A minibinder against a frog BRICHOS domain-containing protein

A tyrosine on one of the target's strands, with a helix of the starting binder lying against it, was the landmark of this site. The target was the BRICHOS domain-containing protein of Engystomops pustulosus, possibly just one domain of it, and the binder had 69 residues. Every structure and every effect on binding that we will discuss came from a computer model, and none was measured.

Target sequence: MLLFLGLLAVFISPLYGDESFQYLSTGYNGENEYHIINVNEQVKVATLNLYSGRQSANAVFDYSQNIVAYHMPYRGICVLAHMDIATFPGLGRINEWIHTRREQKKELEELRKHYVVTNQQVYDLAQFSNAVQSLCWGVPTYWAREYSSPQHGFGAEGCAGIHLFCLRIGLCAGFHL

Starting binder: NDDDEEIVFKKTSGGGAGSLELQIEMLEQAIELVEELYDNTSDPDRKENLAEFLEELRAELERLKARAQ

That tyrosine was the target's Y34. The binder's two helices covered it and the nearby L24, T26 and Y51, while the binder's strand paired, backbone to backbone, with the target's S20, Q22 and L24. Each variant was made from the baseline, the best design up to that point, and compared with it.

We began with L57S, in the binder's second helix, where the leucine had only grazed the target's Y51. The variant was predicted to bind far less tightly than the baseline, and no reliable pose emerged. So faint a contact hardly explains the loss. The leucine may also have supported the packing between the helices, which a small polar serine would do poorly.

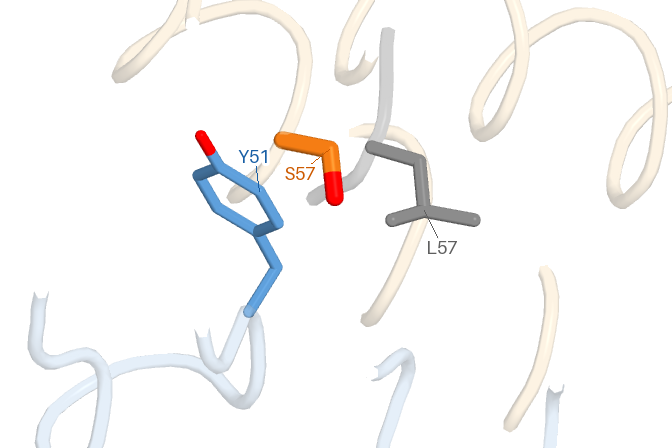
L57S near the target's Y51, with the old side chain in gray, the new one in orange and target residues in blue. Throughout, dashed lines are the polar contacts of just the one model drawn; the text goes by what most predictions agree on, which may be fewer bonds.

Next came A30L+D43E. The binder's A30, in the first helix, had rested on the target's Y34, and its D43, in a loop, on the target's Y28. With the pair in place, predicted binding fell steeply, and the binder could not be placed with confidence. Leucine may have crowded the space that alanine fitted, though the longer acid could share the blame.

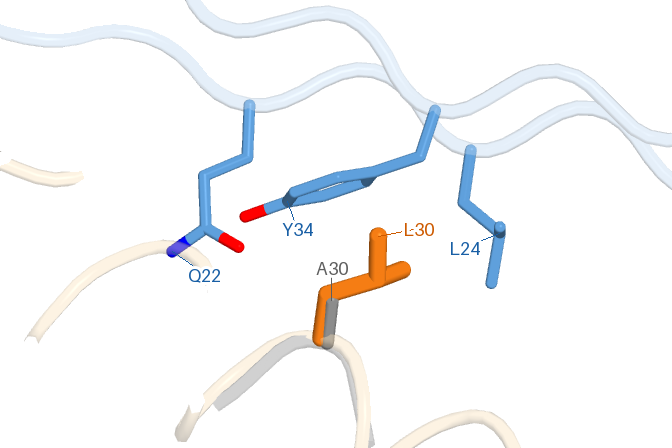
A30L, laid onto the earlier pose, with the target's Q22, L24 and Y34.

A30Q+E60R changed the same alanine, together with a second-helix glutamate that had lain against the target's Y51. Swapping these in left a much weaker predicted binder, without a trustworthy pose. Extra bulk at position 30 was again a suspect, but it could not be separated from the charge reversal at 60.

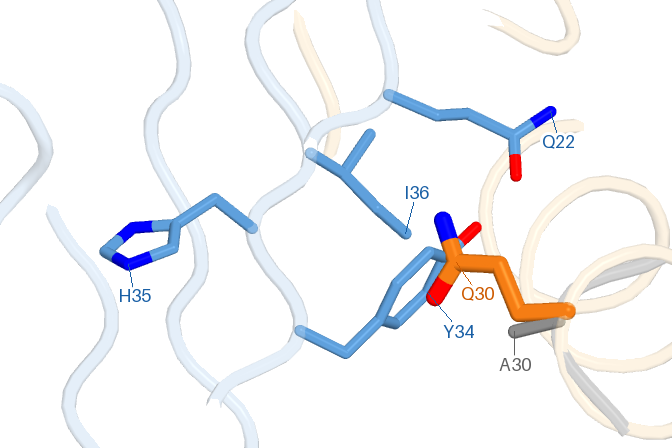
A30Q, laid onto the earlier pose, with the target's Q22, Y34, H35 and I36.

L50D replaced a second-helix leucine that had been in contact with the target's T26. The modelled complex was far weaker than the baseline's, and its arrangement was uncertain. Aspartate probably paid a price for burying its charge where leucine had offered a greasy surface.

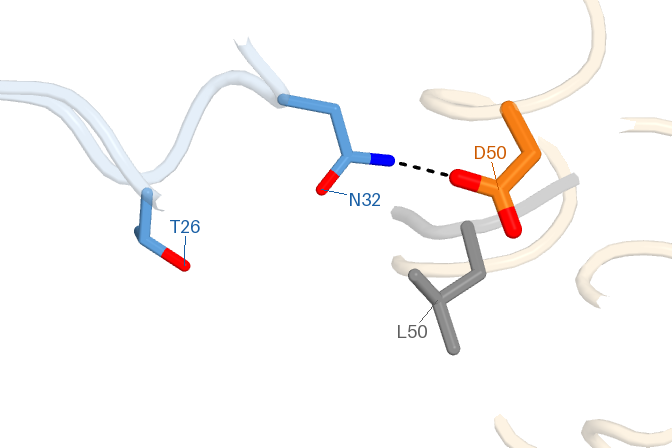
L50D with the target's T26 and N32.

In L27D+R46H, the binder's first-helix L27 had touched the target's Y34, and its second-helix R46 had hydrogen-bonded to the target's T26 and leaned on Y28. With both changes, computed binding dropped sharply, and no dependable pose remained. An acid is a poor partner for an aromatic face, and histidine lacks arginine's reach, so either could have been responsible.

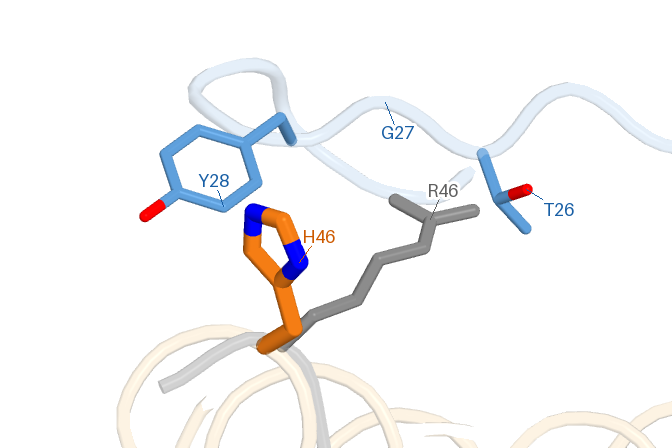
R46H, laid onto the earlier pose, with the target's T26, G27 and Y28.

G14N+R46K changed that arginine again, along with a binder loop glycine that had brushed the target's Y16. Swapping them in gave about an equally good binder in the prediction, and the baseline was kept. The asparagine lightly touched the target's G17 and D18, and the lysine only skimmed T26. Arginine's hydrogen bond thus seemed dispensable here, perhaps because lysine kept a long, positive side chain.

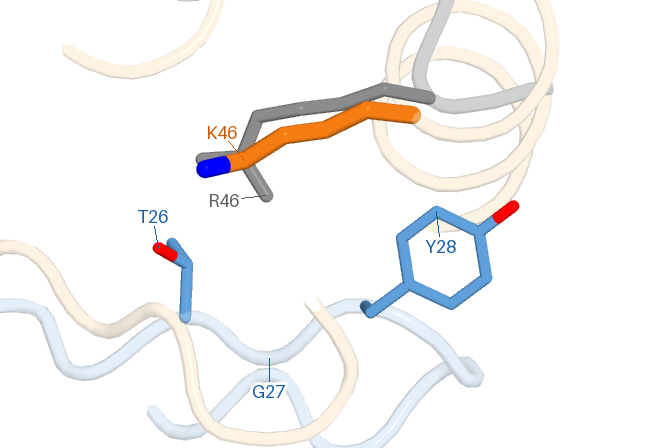
R46K with the target's T26, G27 and Y28.

Then came K10D+Q29F. K10, in the binder's strand, had paired through its backbone with the target's S20, and Q29, in the first helix, had hydrogen-bonded to the target's Q22. This variant was expected to bind less tightly than the baseline, and it found no convincing pose. Aspartate is a poor strand former, and phenylalanine cannot make glutamine's side-chain bond. Either might account for the result.

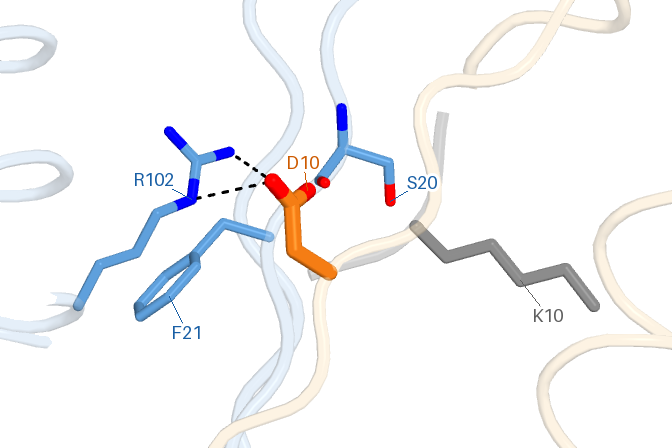
K10D with the target's S20, F21 and R102.

N49L+R63K lay in the binder's second helix, where N49 had hydrogen-bonded to the target's N32 and R63 had no lasting contact. With these in place, predicted binding fell, and the pose was unresolved. Losing the bond between the asparagines was the more obvious explanation, although neither change was tried alone.

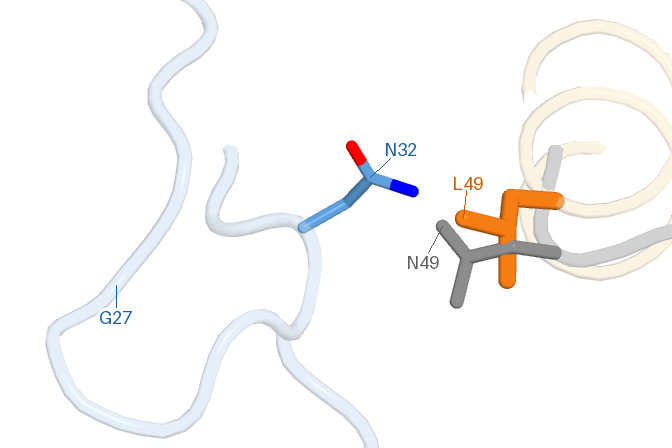
N49L with the target's G27 and N32.

A30I changed only the alanine resting on the target's Y34. Swapping it in left a weaker predicted binder. The isoleucine reached the target's Q22 and L24 as well as Y34, but the pose shifted. The binder's E60 gained a hydrogen bond to the target's Y51, while its M26 and Q29 lost theirs to the target's Y34 and Q22. A larger side chain apparently pushed the helix out of place, a reading that also fits the leucine and glutamine variants.

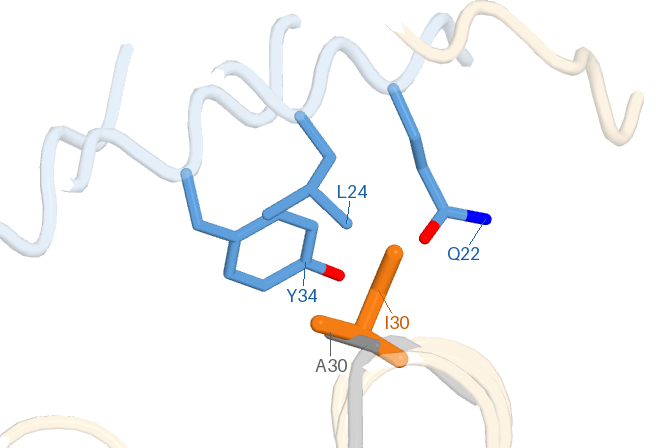
A30I with the target's Q22, L24 and Y34.

V34F, one turn along that helix, replaced a valine that had sat against the target's L24. The complex was modelled as less tight than the baseline's. Phenylalanine still met L24, but the binder moved. Its L37 and E56 found new contacts, while its N49, L50 and F53 let go of the target's N32, T26 and L24, respectively. The ring probably took up room that the second helix needed.

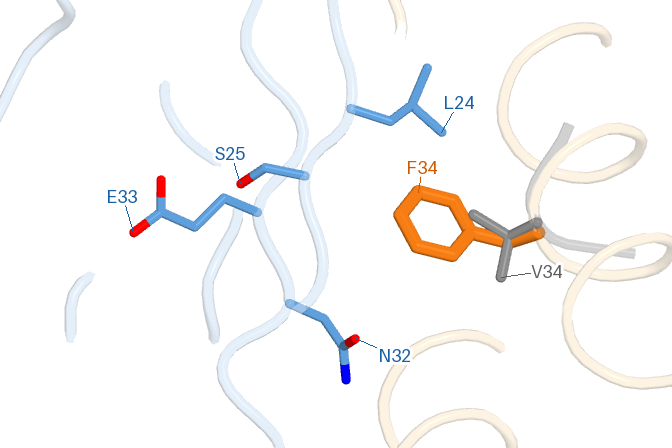
V34F with the target's L24, S25, N32 and E33.

R46E+E56W changed the binder's arginine beside the target's T26 and Y28, and a second-helix glutamate that had just reached the target's G53. With these two, computed binding declined, and no pose was well supported. Reversing the charge at 46 or forcing a large ring in at 56 could each have done it.

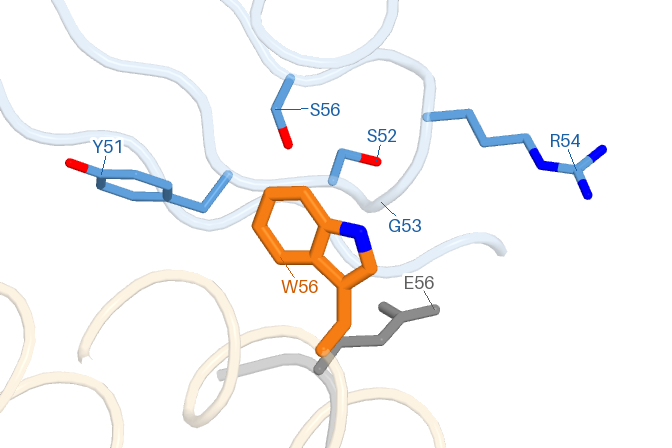
E56W with the target's Y51, S52, G53, R54 and S56.

E56D shortened that same glutamate by one carbon. Swapping it in made a far stronger predicted binder, which became the baseline. The aspartate still only grazed the target's G53. Elsewhere, the binder's D4 gained a salt bridge to the target's R101, and its E6 and A17 settled against the target's F21 and N40, while its M26 and L27 lost contact with the target's Y34. A shorter side chain may have suited the close approach to the target's loop, but the local contacts do not explain so large a gain.

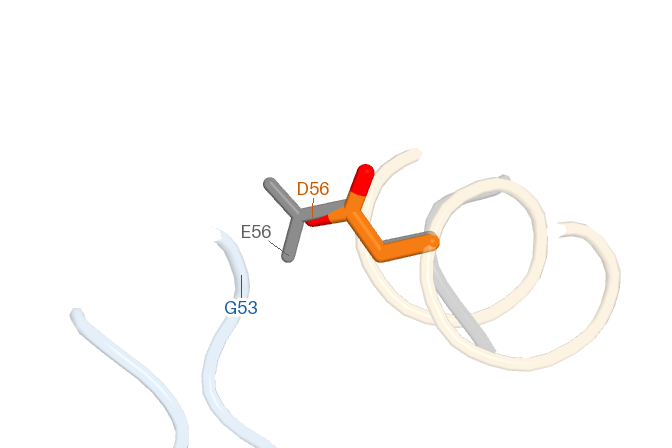
E56D with the target's G53.

On this baseline came Q29K+R67Q. The binder's Q29 now scarcely met the target's Q22, while its R67, late in the second helix, hydrogen-bonded to the target's backbone at S134, L135 and W137. The variant was predicted to bind much less tightly. Lysine made no steady contact, and glutamine kept only the bond to S134. The pose shifted, and the binder's K11 gained a salt bridge to the target's E19 as its D4 lost the one to R101. Arginine is well suited to the exposed carbonyls at a helix end, so its loss was a plausible cause, though not an isolated one.

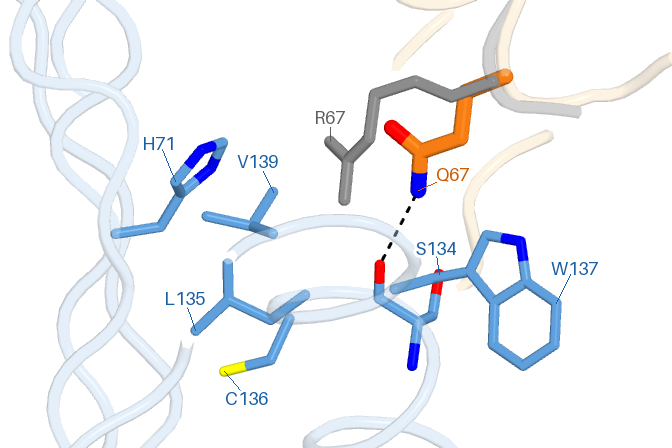
R67Q with the target's H71, S134, L135, C136, W137 and V139.

In F9M+L57M, the binder's strand residue F9 had paired with the backbone of the target's S20 and touched Q22, and its L57 had packed against the target's Y51. With both methionines, predicted binding rose, and this became the baseline. M9 lay across the target's E19, S20, F21 and R102, and M57 reached the target's Y34. The binder's K10 took over the pairing with S20, and its Q23 hydrogen-bonded to the target's Y51. Flexible, nonpolar side chains may have fitted these surfaces better, but neither can be credited alone.

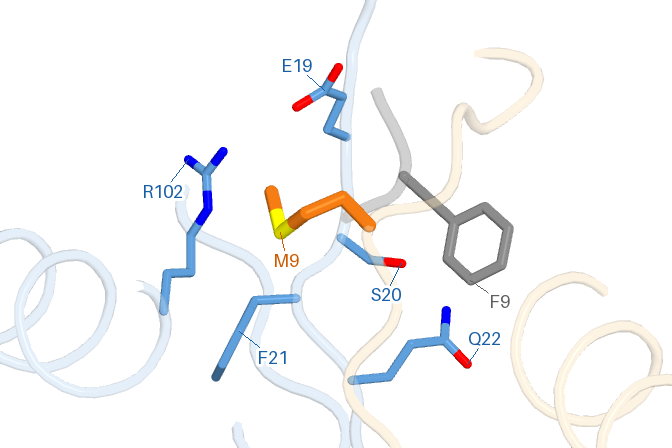
F9M with the target's E19, S20, F21, Q22 and R102.

E5Q+K10L altered the binder's strand, where E5 had formed a salt bridge with the target's R101, and K10 had paired with the target's S20 and touched Q22. Swapping these in left a much weaker binder in the model. The glutamine barely reached the target's T26, and the leucine only brushed S20 and R102. The pose moved, and the binder's M9 lost the target's E19, S20 and F21. Removing the charge pair may have let the strand slip, although the leucine could have contributed.

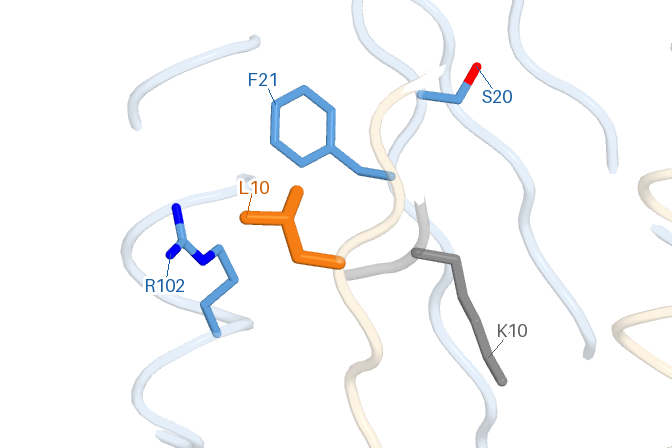
K10L, with the old binder laid onto the new pose, beside the target's S20, F21 and R102.

The best design overall therefore carried F9M+E56D+L57M. It had a confidently modelled interface and was predicted to bind far better than the start.

Final binder: NDDDEEIVMKKTSGGGAGSLELQIEMLEQAIELVEELYDNTSDPDRKENLAEFLEDMRAELERLKARAQ

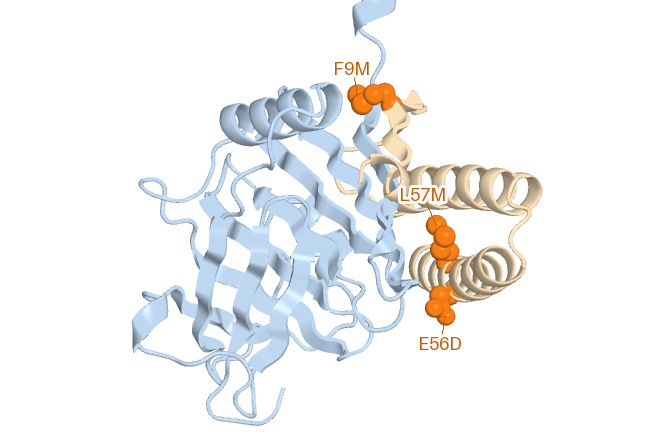
The final complex, with the target in pale blue, the binder in pale orange and the side chains that differ from the start as orange spheres.

So what did this target want? The predictions favored a binder strand paired with the target's S20, Q22 and L24, with an acid at binder position 5 facing the target's R101. Over the target's Y34 and Y51, they favored a close nonpolar fit, with alanine at binder position 30, valine at 34 and F53 alongside. Methionines at 9 and 57 were favored as a pair, and the clearest single gain came from aspartate at 56, beside the target's G53.

With less certainty, they favored keeping the binder's polar anchors: arginine or lysine at 46 near the target's T26, asparagine at 49 for the target's N32, and arginine at 67 for the target's backbone around S134. They argued against added bulk at binder positions 30 and 34, a charge at 50 and a small polar residue at 57.